Mutating a minibinder against a dehydratase N-terminal domain

The target was a protein containing a dihydroxy-acid/6-phosphogluconate dehydratase N-terminal domain, and the sequence used may cover only one domain of it. The site consisted of largely hydrophobic strands flanked by helices and loops, with several basic side chains nearby.

Target sequence: MTANKQTRESGHRRYSKLVTETNARAASRGMLYGVGFKKGDFHKSQVGIASTWGTVTPCNMHINDLAEHAARGVRKAQGMPLTFGTITVSDGISMGTEGMKYSLVSREVIADSIETVVGCQSYDGIVTIGGCDKNMPGCMIAIARLNRPAVFVYGGTILPGNHKGKDVDIVSIFEAVGKQAAGTISQDELEKIESCAIPGAGSCGGMYTANTMASAIEALGMSLPNSSAQEAVSEDKVRDCVQPG

Starting binder, a 73-residue helical miniprotein: SNYNPESIKMAIQMLKDMYENKVKDSDELEEHIFMLDVFIQIIKEIGDDEEAKKFVKELKKLKKEVEKELKKR

Structure prediction before any mutation:
Amino acid sequence: MTANKQTRESGHRRYSKLVTETNARAASRGMLYGVGFKKGDFHKSQVGIASTWGTVTPCNMHINDLAEHAARGVRKAQGMPLTFGTITVSDGISMGTEGMKYSLVSREVIADSIETVVGCQSYDGIVTIGGCDKNMPGCMIAIARLNRPAVFVYGGTILPGNHKGKDVDIVSIFEAVGKQAAGTISQDELEKIESCAIPGAGSCGGMYTANTMASAIEALGMSLPNSSAQEAVSEDKVRDCVQPG
Amino acid sequence: SNYNPESIKMAIQMLKDMYENKVKDSDELEEHIFMLDVFIQIIKEIGDDEEAKKFVKELKKLKKEVEKELKKR
């Protein structure tokens, strides 16, 4: 059967039709007009865009720009974008402090916040935009719980810092701490390195993204084509640190 | 470029895995096609380089595959 136009649109709008269709939903449509919907927009799929934007970590400072790009992409695909915020914390800042215990908690808060908004608002699809740390697993848990069309977009790239013509990053800071403790660089040199190693907005880099994505996919019960490659990458890094040979 | 290509590769693999393992009925196939279109447009928003064009081509191929499966149902 050629799906009639109404049935086919209901398939694309399985959830949002619950808040937009019939006279019983006039108040809901009124609220959606208030956020910028026009009459023709009520027949479009609604896509929630979960943004982990925040200035609290360089991994997330630019995510509001990515959320704006995602919103434009949704509109160009003839959907309606609905952007909302969730949280992030930084393992890089909190490591070694009592606050680090909240890193794992943040995964659950992210997951719960996304599930809550998407479920309450009856969105048909989900775009999640995360940085590093617990952002991706939090987003992936929500996606798995909601079981709606969804995608996770990783938030960008941290540019390395520069010190004396060499690239520096957070690893350089840890190395410099050890060198200063051993007396091979000065306190002033350590302070110079720490002030320039992470020059601004970005992400933790592709390596962390690969490991985080592999872990999230495994937790969702999906098979990656290279499960042994995931394991080898993680084990190689641990073995390189432990086995200096 | 304004994006991490490795992140896009992983998102494409996620969409492939969802199609192969989670998407079951005609309504879900239609919804997946829509989200493939969304992601195609998002990539066009964030990149215009040759690598972004290759990602769009790959997603369009997946979209055609899902459309073919929908016609069988």

All structures and binding outcomes here were computed, and none was checked by experiment. Mutations were always made in the binder, on the best design so far, and the residues named as their contacts belong to the target.

Design 1. A11F replaced a first-helix alanine that grazed the target's Val151 and Phe152, and M35E replaced a second-helix methionine resting on Pro149 and Ala150. Against the target, this form was predicted to perform far worse than the starting design and was dropped. No reliable pose emerged. A rigid ring in a tight space or a charge on a nonpolar surface could each have been responsible.

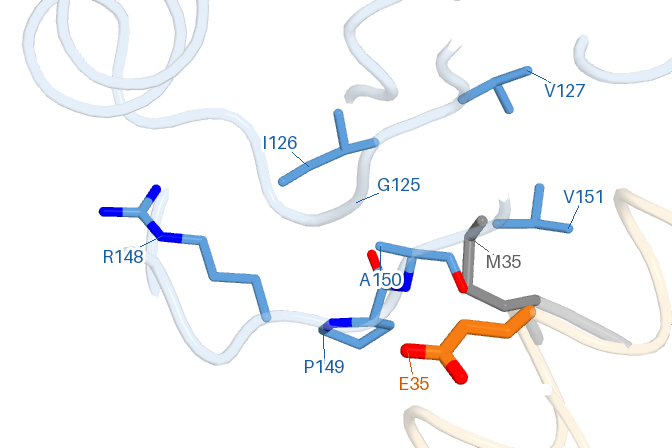
M35E laid onto the earlier pose near target Val127, Pro149, Ala150 and Val151, with the old side chain gray, the new one orange and target residues blue. Dashes in these pictures mark polar contacts in a single prediction; the text follows the consensus of the predictions, so the two can differ.

Design 2. A11I was made alone, at the alanine lightly touching target Val151 and Phe152. The change greatly decreased the binder's predicted affinity, and the starting design stood. The complex could not be modelled with confidence. Isoleucine branches close to the backbone, which may have made it awkward to fit against this strand.

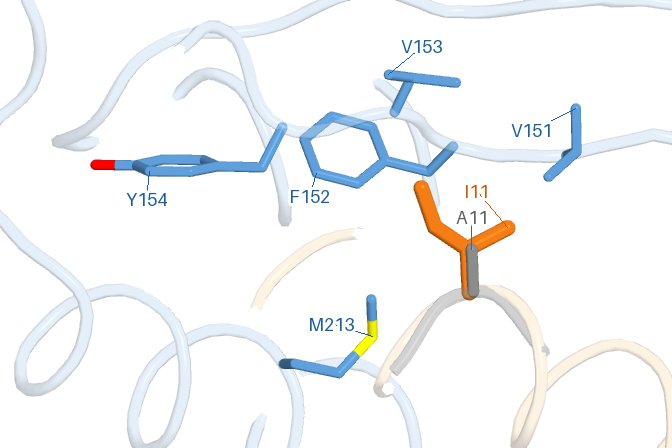
A11I laid onto the earlier pose beside target Val151, Phe152, Val153 and Tyr154.

Design 3. E20K reversed the charge of a first-helix residue with no lasting target contact. Incorporating it was expected to boost affinity, and this became the best design so far. Lys20 also stayed clear of the target. Elsewhere, binder Asp25 replaced Glu31 as the salt-bridge partner of target Arg14, and binder Asp27 hydrogen-bonded to target His12. The effect was probably indirect.

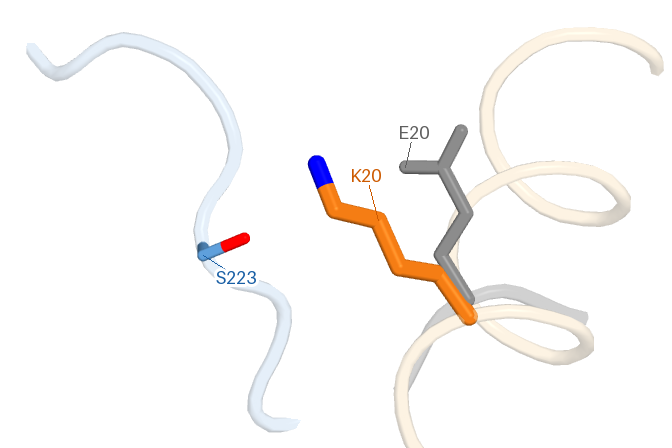
E20K with target Ser223.

Design 4. L15W enlarged a first-helix leucine lying on target Val151, and Q41E charged a second-helix glutamine lying on Gly73, Lys76 and Ala77. With both, the binder was predicted to bind more avidly, and they were carried forward. Trp15 had no consistent contact, while Glu41 kept the glutamine's neighbors. Binder Asn4 gained a hydrogen bond to target Tyr208, and binder Glu45 one to His69, although bonds to His12 were lost. An acid near Lys76 may have helped, but the two mutations were not separated.

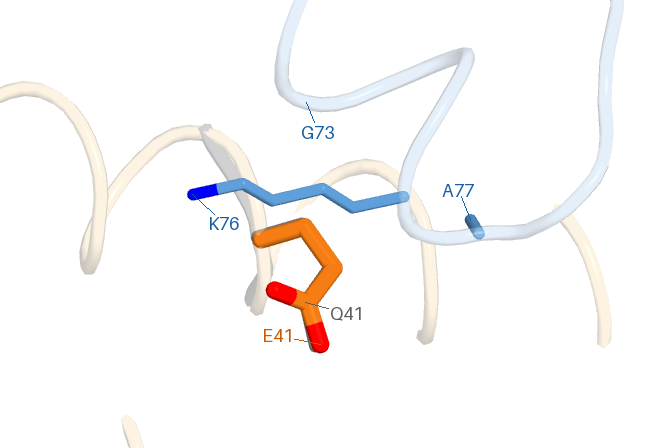
Q41E beside target Gly73, Lys76 and Ala77.

Design 5. M10K replaced a first-helix methionine nestled against target Met136 and Met213, and W15L reverted the tryptophan, which had no regular partner. This form performed far worse in the prediction than the best design so far and was discarded. The pose shifted, with Lys10 moving to Tyr208 and Leu15 only brushing Ala150. Leucine had been tolerated earlier, so a charge facing the target's methionines seemed the likelier cause.

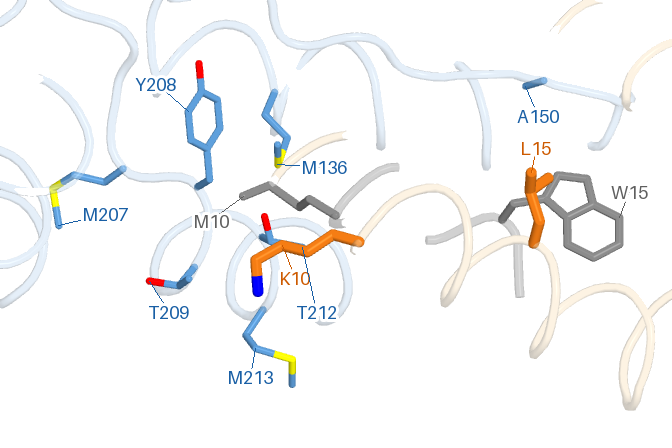
M10K and W15L with target Met136, Ala150, Tyr208 and Met213.

Design 6. Three conservative mutations went into the second helix: E30D at a residue skimming target His12, F39V at one lying on Val151, and I46L at one lying on His69. Together they left the binder's computed affinity about the same and were not kept. Val39 and Leu46 retained those partners. In a shifted pose, Asp30 formed a salt bridge with Arg8 and a hydrogen bond to the His12 backbone, while binder Ser7 stopped packing on target Tyr154. Gains and losses may have cancelled.

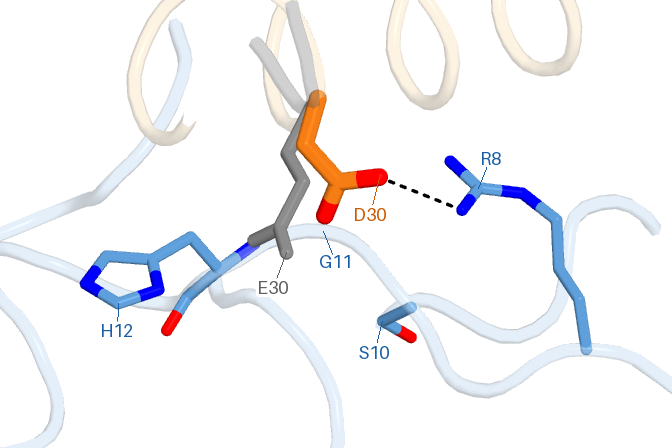
E30D near target Arg8, Ser10, Gly11 and His12, with the old binder laid onto the new pose.

Design 7. W15L again removed the tryptophan that lacked a partner, K22Y replaced a lysine hydrogen-bonded to target Asn147, and V38E replaced a second-helix valine seated on Ala77. Incorporating all three was predicted to reduce affinity sharply, and none was retained. The binder took a different pose, with Leu15 on Phe152, Tyr22 grazing Asn211, and Glu38 grazing Pro137 and Met140. The cost of burying an acid at position 38 was a plausible but untested explanation.

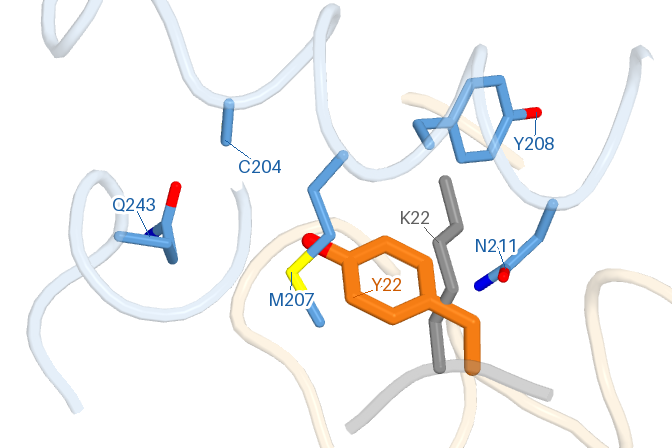
K22Y near target Met207, Tyr208 and Asn211, with the old binder laid onto the new pose.

Design 8. F34Y added a hydroxyl to the second-helix ring that sat among target Ser45, Val47, Ala77 and Gly79. With it, the binder was expected to bind far less avidly, so phenylalanine stayed. Tyr34 hydrogen-bonded to the backbone of Ala77 and Gly79 but no longer packed on Val47 or Gly79. The new bonds apparently did not make up for poorer seating of the ring.

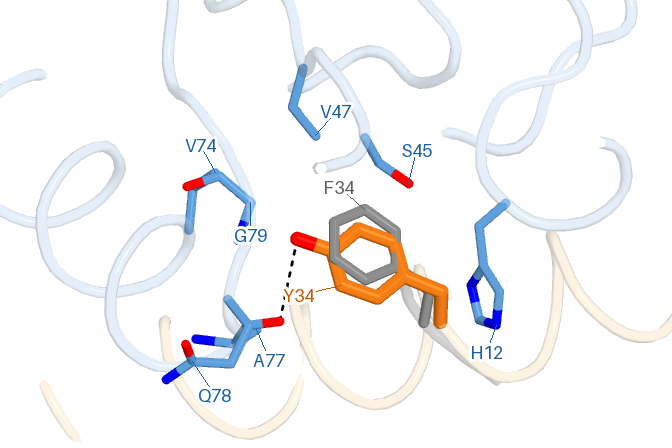
F34Y among target Ser45, Val47, Ala77 and Gly79.

Design 9. M10Q, A11M and M14N remodelled the first helix. Met10 had rested on target Met136 and Met213, Ala11 had just reached Phe152, and Met14 had rested on Met140. This form was predicted to outperform the best design so far and took its place. Gln10 packed on Met213 and Ala214, Met11 on Val151 and Phe152, and Asn14 on Ile217. Binder Asn2 gained a backbone-to-backbone hydrogen bond with target Gly156, and binder Trp15 reached Pro149, while contacts with Tyr208 and Ile143 were lost. Flexible, unbranched methionine may have fitted where isoleucine could not, though no single mutation could be credited.

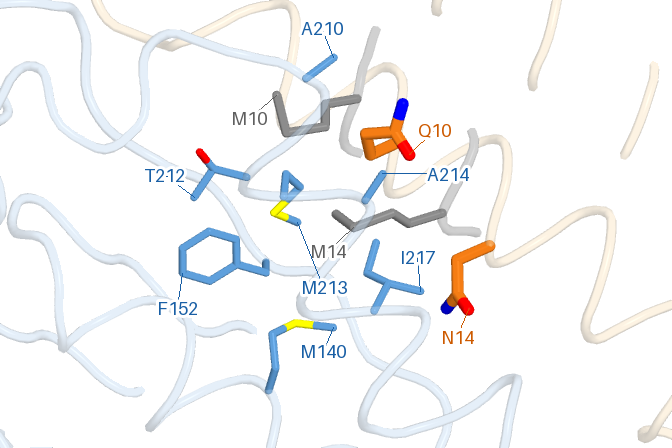
M10Q and M14N with target Met140, Met213, Ala214 and Ile217.

Design 10. F34Y, at the ring now touching target His12, Ser45, Val47, Ala77 and Gly79, was paired with E50K, at a third-helix residue without a stable contact. The pair greatly decreased the binder's modelled affinity and was set aside. No trustworthy pose was obtained. Given design 8, the tyrosine was the main suspect.

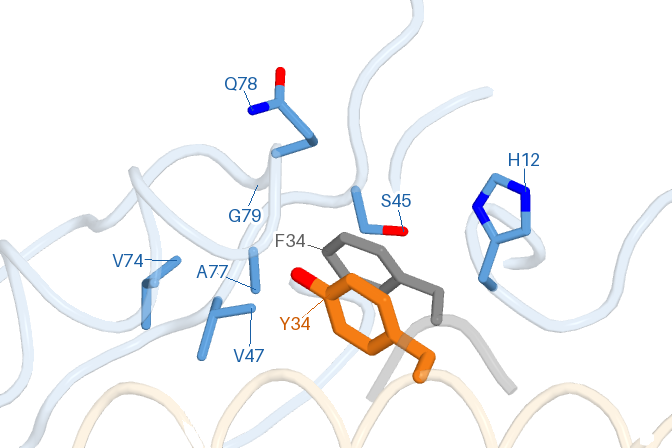
F34Y with target His12, Ser45, Val47, Ala77 and Gly79.

Design 11. F34Y, in the same pocket, was combined with M18F, at a first-helix residue lacking steady contact, and E30K, at a residue skimming target Ser10, Gly11 and His12. Incorporating them was expected to reduce affinity substantially, and the best design so far stood. Phe18 found no partner, Lys30 lay on Gly11, and Tyr34 again exchanged Val47 packing for backbone hydrogen bonds. The pose shifted, breaking the binder's backbone pairing with target Tyr154 and Gly156. The tyrosine probably contributed again.

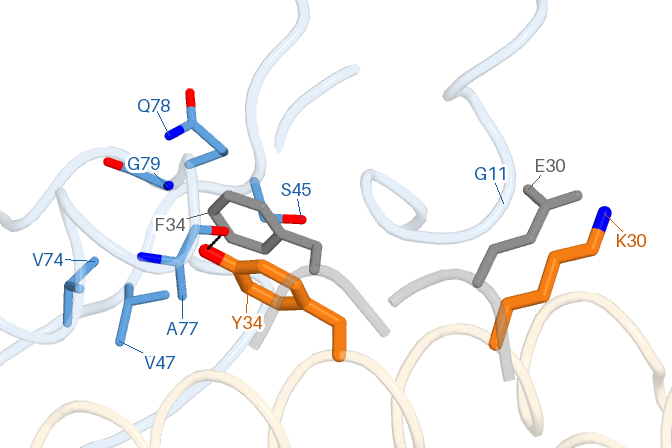
F34Y and E30K with target Gly11, Ser45, Val47, Ala77 and Gly79.

Design 12. V38I added one carbon to the valine lying against target Val74 and Ala77. With it, the binder was predicted to bind much less avidly, and valine was kept. The model gave no dependable pose, suggesting that this closely packed spot had little room to spare.

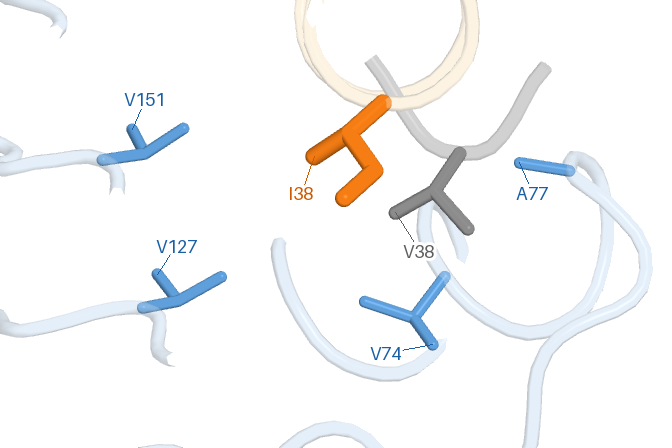
V38I among target Val74, Ala77, Val127 and Val151.

Design 13. S7Y replaced the first-helix serine that hydrogen-bonded to the backbone of target Tyr154. This form performed far worse in the model than the best design so far and was dropped. Tyr7 packed on Tyr154 and Met213, but the serine's bond was gone, the pose shifted, and binder Asn2 and Asn4 lost their backbone bonds to the target. The large ring probably pushed the binder's N-terminus away from the strand.

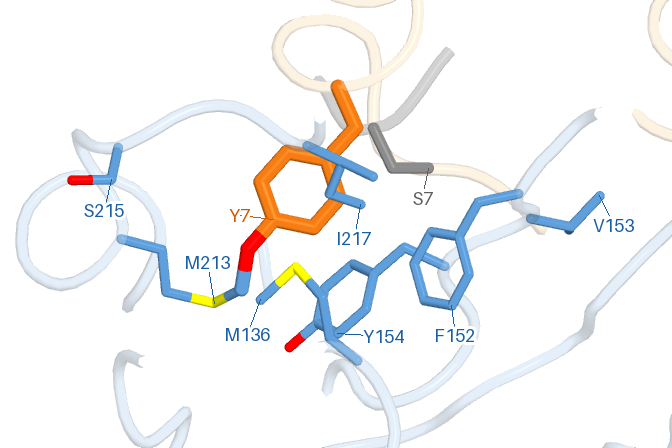
S7Y beside target Phe152, Val153, Tyr154 and Met213.

Design 14. W15F replaced the tryptophan that now lay on target Pro149 and hydrogen-bonded to the Ala150 backbone. E28Q neutralized a salt-bridge partner of Arg14, and I42V shortened a residue touching Ala70 and Val127. The combination greatly decreased the binder's predicted affinity and was not kept. Phe15, which has no hydrogen-bond donor in its ring, only brushed Ala150. Gln28 scarcely reached Arg14, and Val42 lost Val127. Each mutation gave up an interaction, so any could have mattered.

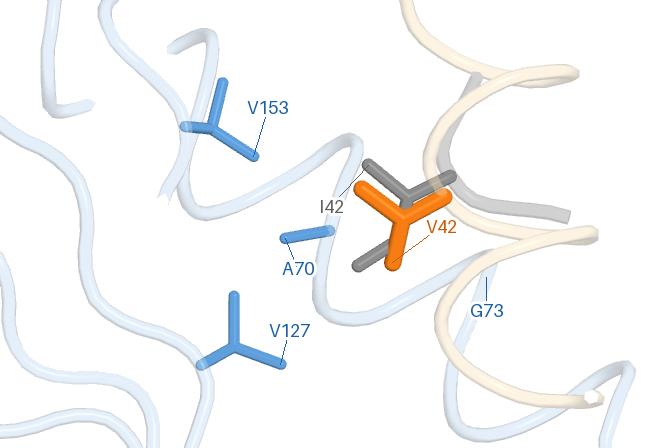
I42V with target Ala70, Gly73, Val127 and Val153.

Design 15. M35I replaced the methionine that reached target Val47, Gly125 and Pro149. Incorporating it was predicted to reduce affinity markedly, so methionine stayed. Ile35 touched only Pro149 and Ala150, the pose shifted, and the backbone pairing with target Tyr154 and Gly156 was lost. A shorter, branched side chain seemed unable to reach as far across the strands.

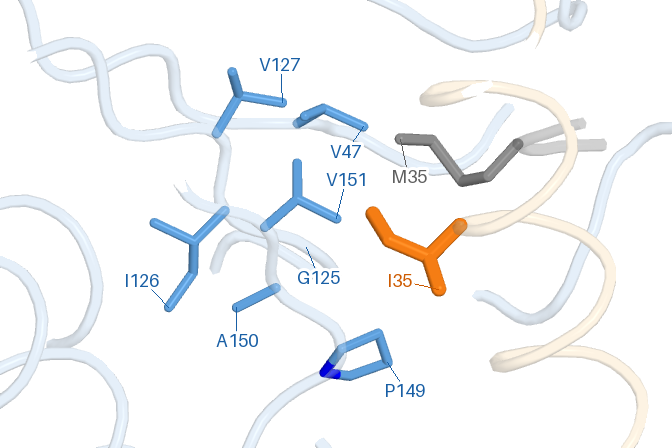
M35I with target Val47, Gly125, Pro149 and Ala150.

Design 16. E6R reversed a first-helix charge lying on target Ala210, E30D shortened the acid skimming the Ser10 to His12 loop, and F34H replaced the ring seated by Val47 and Ala77. With these, the binder was expected to bind far less avidly, and all were discarded. In a shifted pose, Arg6 approached the like-charged Lys237 and Asp30 bonded to the His12 backbone. His34 bonded to the Ala77 backbone but lost Ser45, Val47 and Gly79. E30D had been tolerated in design 6, so repulsion or the smaller, polar ring was the likelier cause.

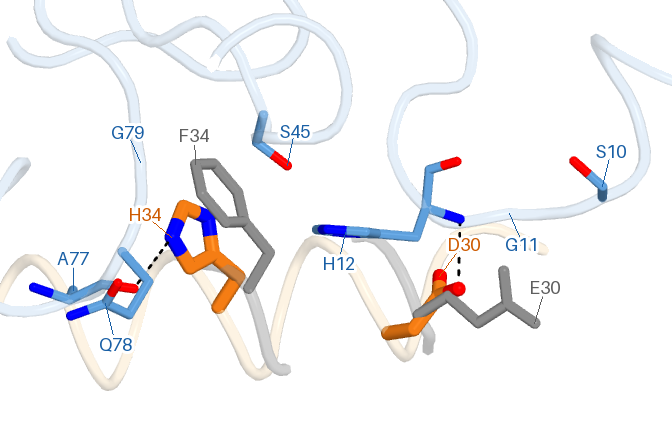
F34H and E30D with target Gly11, His12, Ser45, Ala77 and Gly79.

Design 17. M11A reverted the methionine lying on target Val151 and Phe152, and E41Q reverted the acid lying on Gly73, Lys76 and Ala77. This form was predicted to perform far worse than the best design so far and was not adopted. Gln41 kept the same neighbors, but Ala11 had no lasting contact, the pose shifted, and the backbone pairing with target Tyr154 and Gly156 was lost. This pointed toward the missing methionine, although the lost charge could also have counted.

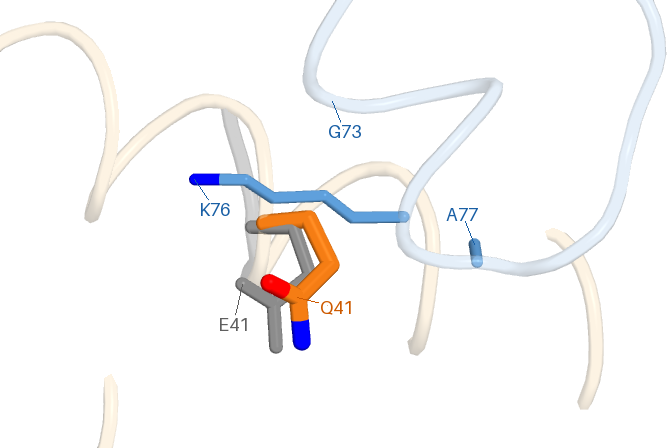
E41Q beside target Gly73, Lys76 and Ala77.

Design 9 was the best overall, carrying M10Q, A11M, M14N, L15W, E20K and Q41E. It was predicted to bind far better than the starting design, with a confidently modelled interface.

Final binder: SNYNPESIKQMIQNWKDMYKNKVKDSDELEEHIFMLDVFIEIIKEIGDDEEAKKFVKELKKLKKEVEKELKKR

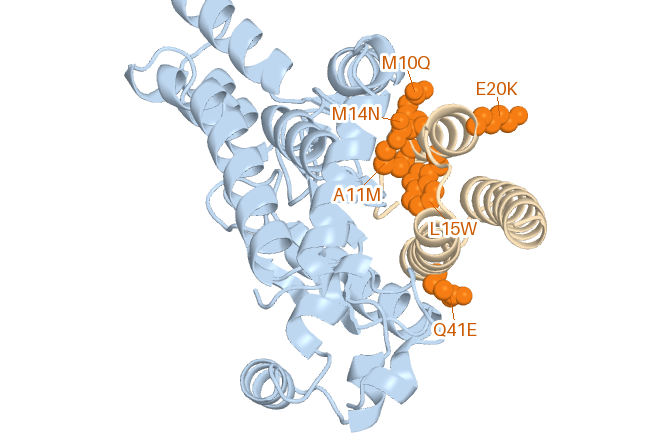
The whole final complex, with the target pale blue, the binder pale orange and the side chains that differ from the start as orange spheres.

The predictions favored a closely fitted hydrophobic face on the binder's second helix. Single mutations supported a plain aromatic ring, Phe34, by target Val47 and Ala77; a small Val38 against target Val74 and Ala77; and a long, flexible Met35 reaching target Val47, Gly125 and Pro149. Binder Ile42 extended this face to target Ala70 and Val127, while positions 39 and 46 tolerated other aliphatic residues in a combined design.

On the first helix, they favored a small hydrogen-bonding Ser7, which accompanied backbone pairing of binder Asn2 and Asn4 with target Gly156 and Tyr154. Supported only in combination were Met11 on target Val151 and Phe152, Trp15 by target Pro149 and Ala150, and neutral Gln10 and Asn14 against the target helix bearing Met213 and Ile217. Acids lined the rim, with binder Asp25 and Glu28 pairing with target Arg14, binder Glu45 pairing with target Arg72 and Lys76, and Glu41 nearby.

The predictions disfavored isoleucine at binder positions 11, 35 and 38, and tyrosine at 7 and 34. Less certainly, they argued against charges at 10, 35 and 38, arginine at 6 and histidine at 34. Across these designs, new hydrogen bonds from position 34 never made up for lost packing on target Val47.